# Fitting a helical minibinder to UreE

A protein surface crowded with both positive and negative side chains is an awkward place to bind. Its charges are already well solvated, so a binder has to offer partners to those it covers while fitting around the aromatic and aliphatic groups between them. This is the problem posed by a site on the urease accessory protein UreE from Sphingobacterium, approached here with a 73-residue minibinder that presents two helices.

Target sequence, possibly a single domain of the protein: MIFIEKLPQDLVVQQNEVDFLELEWYEVNRTYLKRKTVLGVPVKIQWTEKLTLQDGQVIYQDEGVSIRIRIKECLCILLTSDSIHTIGKFCYDVGNRHLPIFQVSDQRIAVSYDARLFQALKEKYEDQVVLEEMKLLPNTALKAFGNFI

Starting binder: NSPGMSPEEIAEEAKDLIYMMLDTISKIEDAAEQLKEAIKEGNERAVEYLLRKIEEYVVELNDKFNELVELLQ

Here is the predicted structure of the unmutated complex.
Amino acid sequence: MIFIEKLPQDLVVQQNEVDFLELEWYEVNRTYLKRKTVLGVPVKIQWTEKLTLQDGQVIYQDEGVSIRIRIKECLCILLTSDSIHTIGKFCYDVGNRHLPIFQVSDQRIAVSYDARLFQALKEKYEDQVVLEEMKLLPNTALKAFGNFI
Amino acid sequence: NSPGMSPEEIAEEAKDLIYMMLDTISKIEDAAEQLKEAIKEGNERAVEYLLRKIEEYVVELNDKFNELVELLQ
């Protein structure tokens, strides 16, 4: 069992085995997690401060092993448009659902799959909205106004 | 068998495992509701995805249960 309360302060440049702790996109900000890594190592995380974990982030390192976060792909509703008006309407439509909105690129906006939401968005946006499995990365999320740390 | 753990430490670890199992059960319930809606809509892509997610959660739940049993032996 590896116990983790803080991120590693000084990262050693590789030469260790690299292992991964796989997380769902919505688990990156939990203060407590108990899980096995990809290689089967049991890990107990209890952060002493509020953190948002990033994909590929090193959470543990010693002389033998380095454990990195790997965010799992999930099914996403993806809007593709070159129109700022269309993007704005999509973000407004989704914003009423309390789901995070991710800007994948300038023309690609993603939200996690929800069946009723997809049905409604597909009806309105038609071919501009598709389903795709991808990583929803925390650093691409649109932050809500008034969200002071 | 839990060598080097006090009865209080064992009880606290067991409680943590049970709470995590309840969290996993909640994920299964949410996925089942989404699966019902995906089936009604004929969304085969979503159905396949949701079945895969439920399988993953069931494996996770079973692993936590086995850990609980091992802790209490």

Every structure and effect described here comes from computational prediction, not measurement. All mutations are in the binder, and each mutant is compared with the baseline, meaning the best design up to that point.

## The second helix and the target's Glu24 and Lys72

Glu56Leu gives a large predicted loss. The binder's Glu56 forms a salt bridge with the target's Lys72, although it also lies near the like charge of the target's Glu24. Leucine removes attraction and repulsion together, and the mutant cannot be placed reliably on UreE. The salt bridge is plausibly worth more than the repulsion costs, and the starting design remains the baseline.

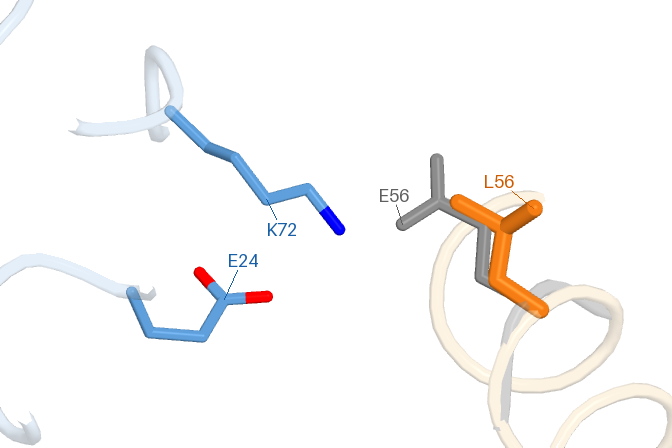
Glu56Leu laid onto the earlier design's pose, with the old side chain in gray, the new one in orange, and the target's Glu24 and Lys72 in blue. Only one of the repeated predictions is pictured each time, with dashes for its possible hydrogen bonds; the text counts only contacts that most of the models share.

Ala46Val, Arg52Glu and Glu56Asp together also bring a large predicted loss. In the baseline these positions meet the target's Tyr113, Glu133 and Lys72, respectively, but the mutant has no dependable binding mode. Valine may crowd the tyrosine, glutamate would face another acid, and aspartate may fall short of the lysine. These possibilities cannot be separated, and all three mutations are dropped.

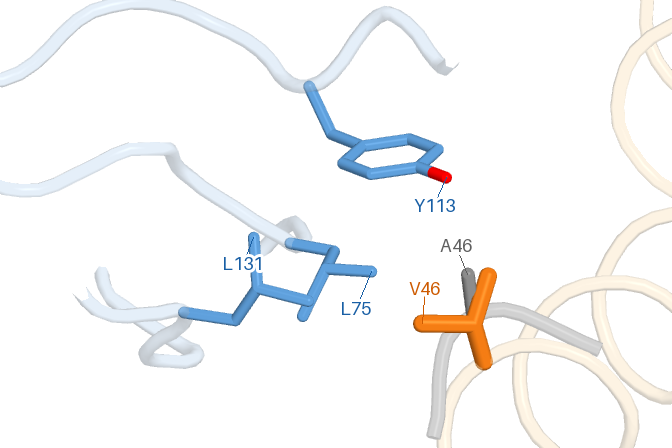
Ala46Val beside the target's Leu75, Tyr113 and Leu131.

## The first helix and the connecting loop

Asp16Phe leaves the prediction essentially unchanged. The aspartate only grazes the target's Tyr32 and Lys44, whereas phenylalanine rests against Tyr32 and Lys34. The added packing brings no evident benefit, so it is not kept.

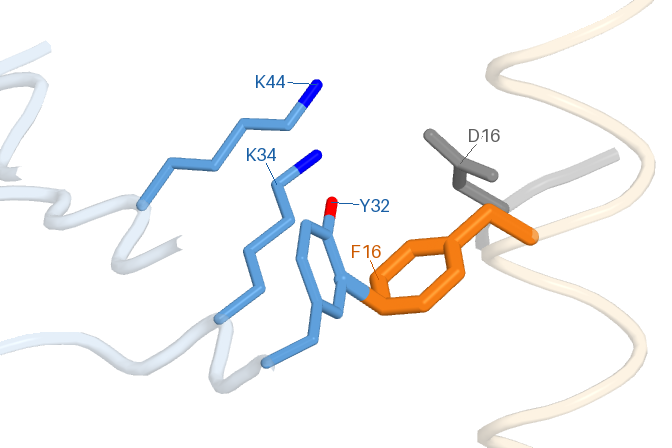
Asp16Phe with the target's Tyr32, Lys34 and Lys44.

A predicted loss follows from Ala38Val. Alanine, late in the first helix, just reaches the target's Tyr113 and Ala115, while valine presses on Tyr113. A branched side chain may be too bulky here, and valine also favors a helix less than alanine does. Ala38 stays.

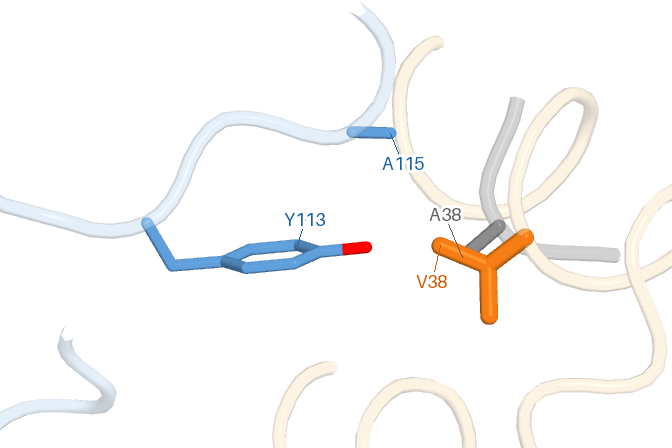
Ala38Val next to the target's Tyr113 and Ala115.

Asn43Ser, in the loop, makes no appreciable difference. Asparagine skims the target's Tyr113, Phe118 and Leu131, and serine skims only the last two. Elsewhere, the binder's Asp16 gains a salt bridge to the target's Lys34, and the binder's Lys27 no longer sits close to the target's Arg30. Despite these seemingly helpful shifts, the baseline stands.

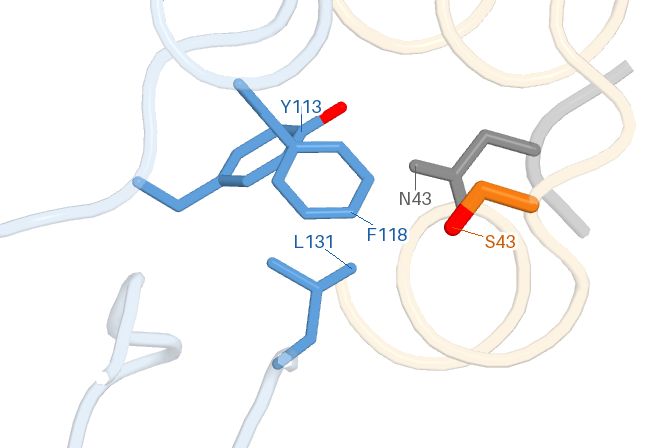
Asn43Ser near the target's Tyr113, Phe118 and Leu131.

## Along the second helix and around the target's Tyr113

Combining Leu50Lys, Asp63Glu and Glu67Asp yields a predicted gain. Leu50 hardly reaches the target's Tyr113, but lysine packs against it, as its long hydrocarbon stem allows. Position 67 switches its salt bridge from the target's Lys34 to Lys36, and position 63 has no lasting contact in either form. The binder's Lys27 also loses its close approach to the target's Arg30. The new packing and rearranged charges are plausible contributors, though no mutation is tested alone. All three enter the baseline.

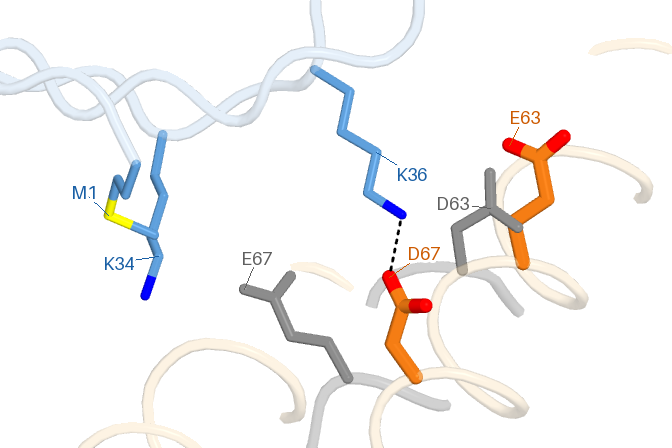
Glu67Asp and Asp63Glu with the target's Met1, Lys34 and Lys36.

With Ala38Val, Glu41Asp and Ala46Leu, the predicted loss is large. Both alanines lie by the target's Tyr113 in the baseline, and Glu41 leans on the target's Gln119. The mutant's placement is too uncertain to assign new contacts. Enlarging two side chains beside one ring may obstruct docking, in keeping with Ala38Val alone, but the shortened acid could also contribute. The set is discarded.

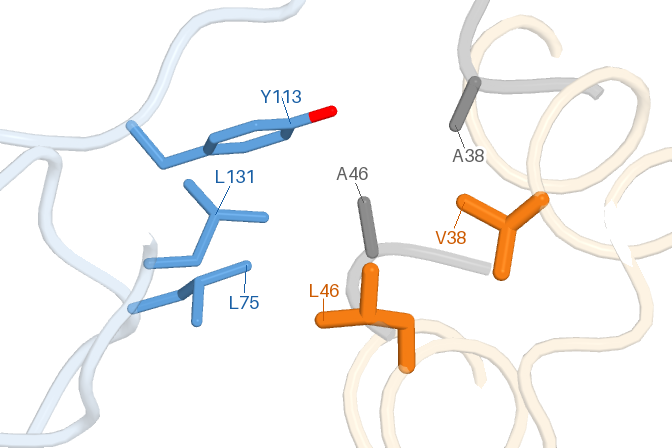
Ala46Leu and Ala38Val with the target's Leu75, Tyr113 and Leu131.

Tyr57Phe is predicted to be neutral. Without its hydroxyl, the ring trades a glancing contact with the target's Tyr26 for one with Glu24. The binder's Lys27 now packs against that tyrosine, while its Glu56 comes close to the like charge of the target's Glu24. These small changes may offset one another, and the mutant is not adopted.

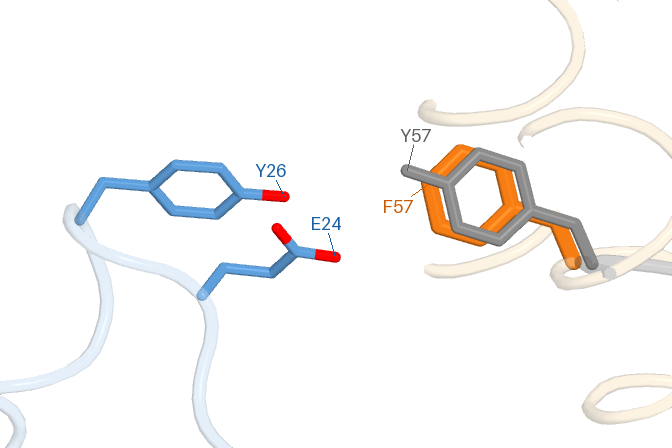
Tyr57Phe beside the target's Glu24 and Tyr26.

## The first helix against the target's Asp114 to Gln119

Gln34Asn produces a predicted loss. Glutamine packs against the target's Asp114 and hydrogen-bonds both to it and to the backbone of Ala115. Asparagine, one methylene shorter, keeps the backbone bond and rests on Ala115 but lets go of Asp114. Farther away, the binder's Lys27 gains packing with the target's Tyr26. The reduced reach may account for the cost on this baseline, and glutamine is retained.

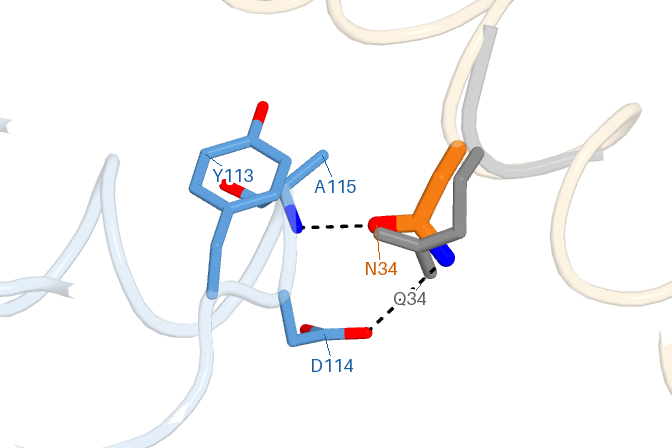
Gln34Asn with the target's Tyr113, Asp114 and Ala115.

For Ala38Ile, the result is a large predicted loss. Isoleucine lies against the target's Tyr113, which alanine only brushes, and the binder's Gln34, one turn away, loses its hold on the target's Asp114 and Ala115. Together with the valine result, this suggests that bulk at position 38 keeps the helix from seating closely. Alanine again stays.

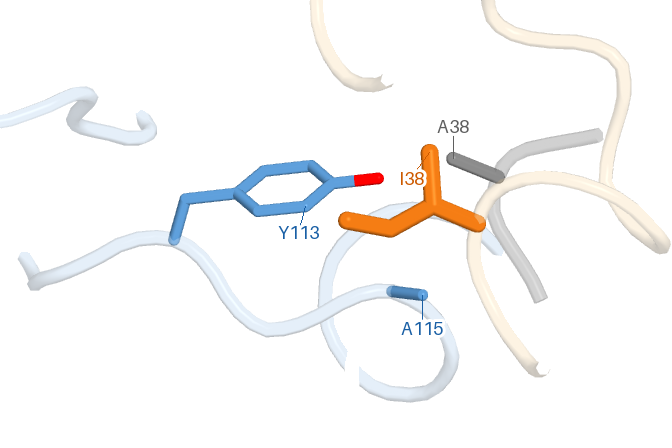
Ala38Ile next to the target's Tyr113 and Ala115.

Glu41Gln delivers a predicted gain. In the current baseline, glutamate simply packs against the target's Gln119. Glutamine preserves that contact, adds packing with the target's Ala115 and hydrogen-bonds to its backbone. An amide can donate a hydrogen bond where a carboxylate cannot, which probably explains the benefit from a side chain of nearly identical size. Gln41 is carried forward.

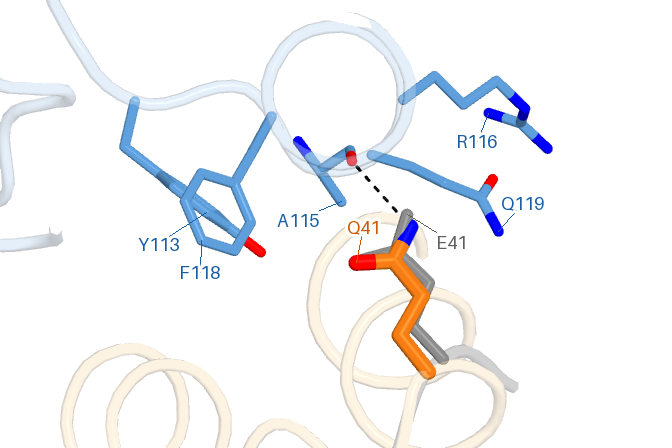
Glu41Gln among the target's Tyr113, Ala115, Arg116, Phe118 and Gln119.

## The target's surface from Glu24 to Lys44

Leu17Asp, Lys27Val and Tyr57Phe jointly give a predicted gain. Leu17 has no stable partner, whereas aspartate forms a salt bridge with the target's Lys34. Val27, like the lysine before it, only grazes the target's Tyr26, and Phe57 settles against the target's Glu24.

Neighboring binder residues adjust too: Glu13 gains a salt bridge to the target's Lys44, Asp16 and Met20 pack against the target's Tyr32, and Asp16 gives up its bridge to Lys34. Adding an acid and removing a lysine plausibly suits this lysine-rich area. Tyr57Phe alone is neutral on an earlier baseline, which points toward the other mutations or a combined effect. All three join the baseline.

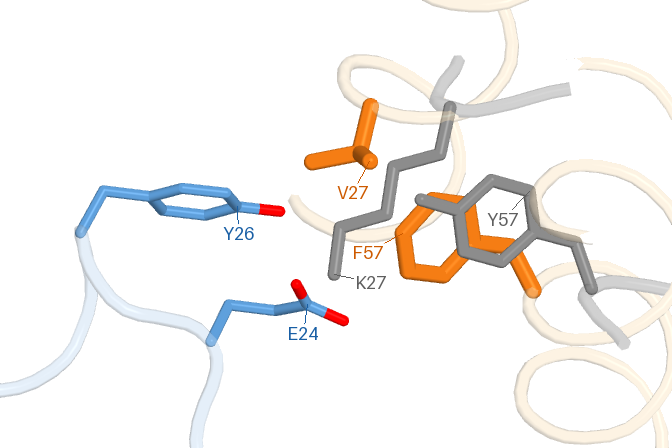
Tyr57Phe and Lys27Val with the target's Glu24 and Tyr26.

## Around the target's Asp114, Tyr32 and Leu131

Asp30Tyr has no clear predicted effect. Aspartate makes no persistent contact from this spot in the first helix, while tyrosine reaches the target's Asp114 with a hydrogen bond. That bond may do little more than replace one to water, and Asp30 remains.

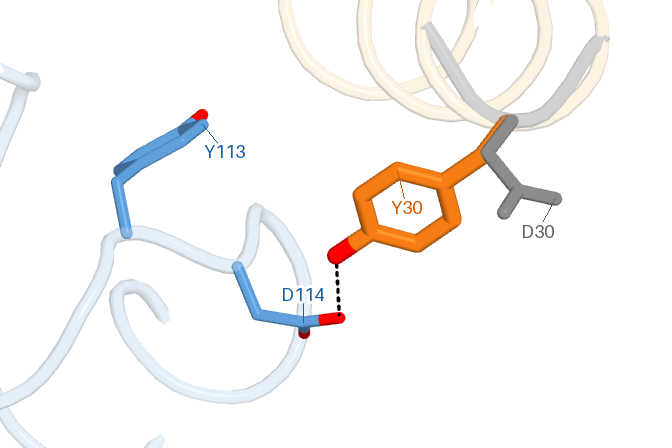
Asp30Tyr near the target's Tyr113 and Asp114.

The mutant carrying Gln34Asn, Arg45Ile and Gln73Asn comes out level with the baseline. This time Asn34 hydrogen-bonds to both the target's Asp114 and the Ala115 backbone. Ile45 gives up arginine's bond to the backbone of the target's Leu131 and only skims that residue and Leu75, while position 73 stays out of contact. The binder's Glu33 gains a salt bridge with the target's Arg116. This bridge or the retained bonds might explain why Asn34 is tolerated here. Nothing is carried forward.

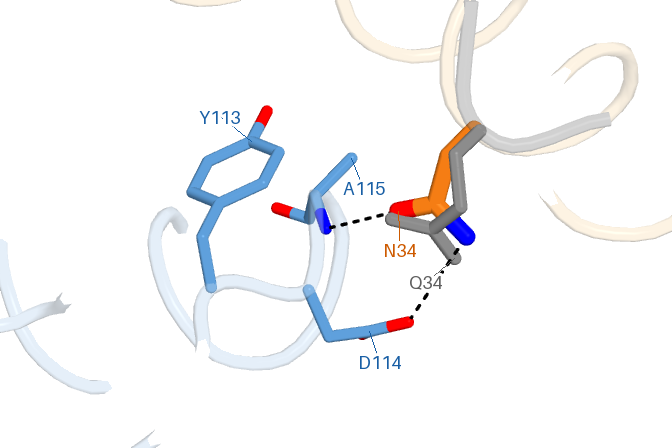
Gln34Asn beside the target's Tyr113, Asp114 and Ala115.

Asp17Ser, Gln34Leu and Asn43Asp incur a large predicted loss. No trustworthy arrangement of the complex emerges, so only the old contacts offer clues. Serine cannot keep the salt bridge to the target's Lys34, leucine's side chain cannot hydrogen-bond to the target's Asp114 or Ala115, and aspartate would put a charge near the target's nonpolar Phe118 and Leu131. Any of these could matter, and the mutant is set aside.

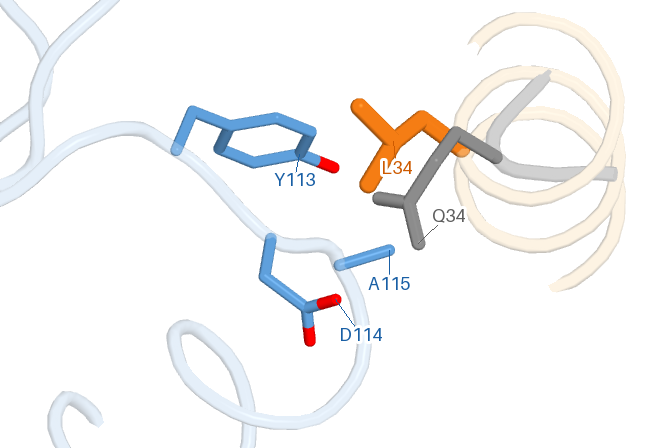
Gln34Leu laid onto the earlier design's pose, with the target's Tyr113, Asp114 and Ala115.

On the present baseline, Asp16Phe again gives neither a predicted gain nor a loss. Aspartate now packs against the target's Tyr32 and pairs with Lys44, and phenylalanine keeps only the packing. That salt bridge appears replaceable, but the ring offers no advantage and is not kept.

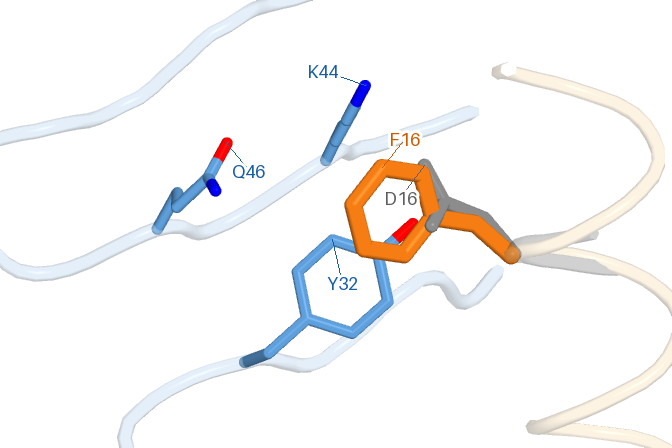
Asp16Phe with the target's Tyr32, Lys44 and Gln46.

Arg45Ile by itself leaves the prediction about where it is. At the start of the second helix, a hydrogen bond to the backbone of the target's Leu131 gives way to packing against the same residue. The two contacts may be of similar value, or both may be minor. Arg45 stays.

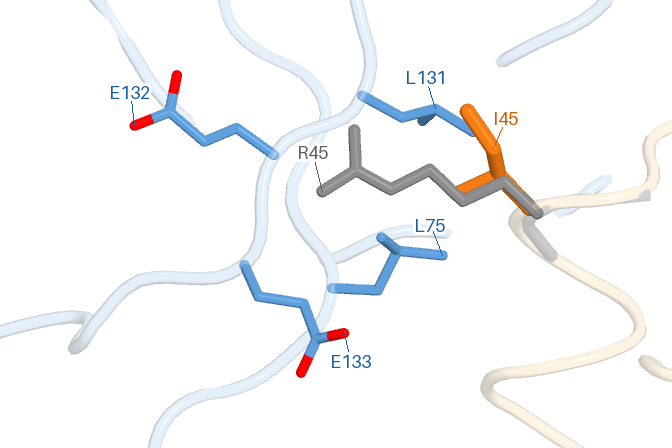
Arg45Ile near the target's Leu75, Leu131, Glu132 and Glu133.

Asp16Phe, Gln34Asn and Val47Thr together amount to no real predicted change. Phe16 loses the bridge to the target's Lys44 and lies against Tyr32 and Lys34, while position 47 has no steady partner before or after. Asn34 keeps only its bond to the backbone of the target's Ala115. The contacts do not explain why releasing Asp114 is tolerated here when Gln34Asn alone is costly on an earlier baseline. The mutant is not adopted.

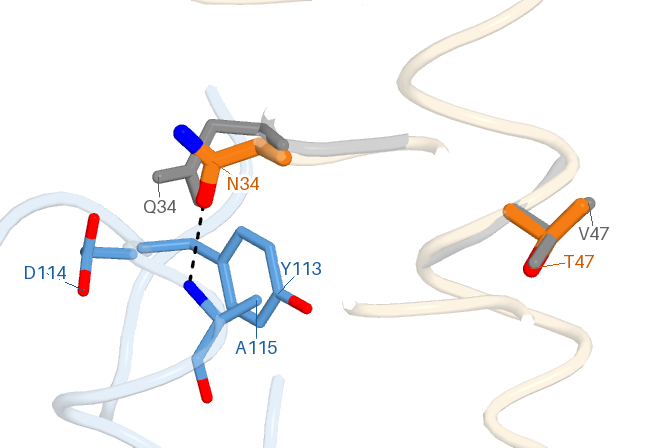
Gln34Asn and Val47Thr with the target's Tyr113, Asp114 and Ala115.

## The whole interface

The best design carries Leu17Asp, Lys27Val, Glu41Gln, Leu50Lys, Tyr57Phe, Asp63Glu and Glu67Asp. It represents a large predicted gain over the start, and its interface is modelled with confidence.

Final binder: NSPGMSPEEIAEEAKDDIYMMLDTISVIEDAAEQLKEAIKQGNERAVEYKLRKIEEFVVELNEKFNDLVELLQ

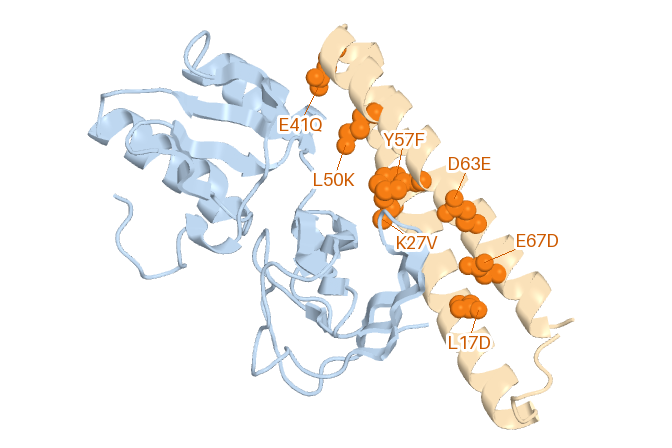
The final complex, with the target in pale blue, the binder in pale orange and the side chains that differ from the start as orange spheres.

Around the target's Tyr113 to Gln119, the predictions favor a close fit supported by hydrogen bonds. Glutamine at binder position 41 is the only individually isolated gain. Glutamine is also the safest choice at 34, where asparagine is tolerated only in some settings. Position 38 favors alanine, and 46 probably does too, although larger residues there appear only in combinations. The binder's Lys50 packs against the target's Tyr113, and its Tyr49, never mutated, lies against the target's Cys74, Leu75 and Glu133.

Elsewhere, the favored design matches charges locally. Binder acids at 13, 16, 17 and 67 meet the target's Lys34, Lys36 and Lys44, near where the binder's Met20 covers the target's Tyr32 and Leu33. Acids at 23, 37, 56 and 60 pair with the target's Arg30, Arg116, Lys72 and Arg35, respectively, while the binder's Arg52 and Lys53 answer the target's Glu133 and Glu24. Most of these pairs are not tested individually.

The predictions argue most clearly against branched bulk at 38 and against replacing the acid at 56 with leucine. They also give no reward for aromatic rings at 16 or 30, or for isoleucine at 45, so a new contact alone is not enough to improve predicted binding at this site.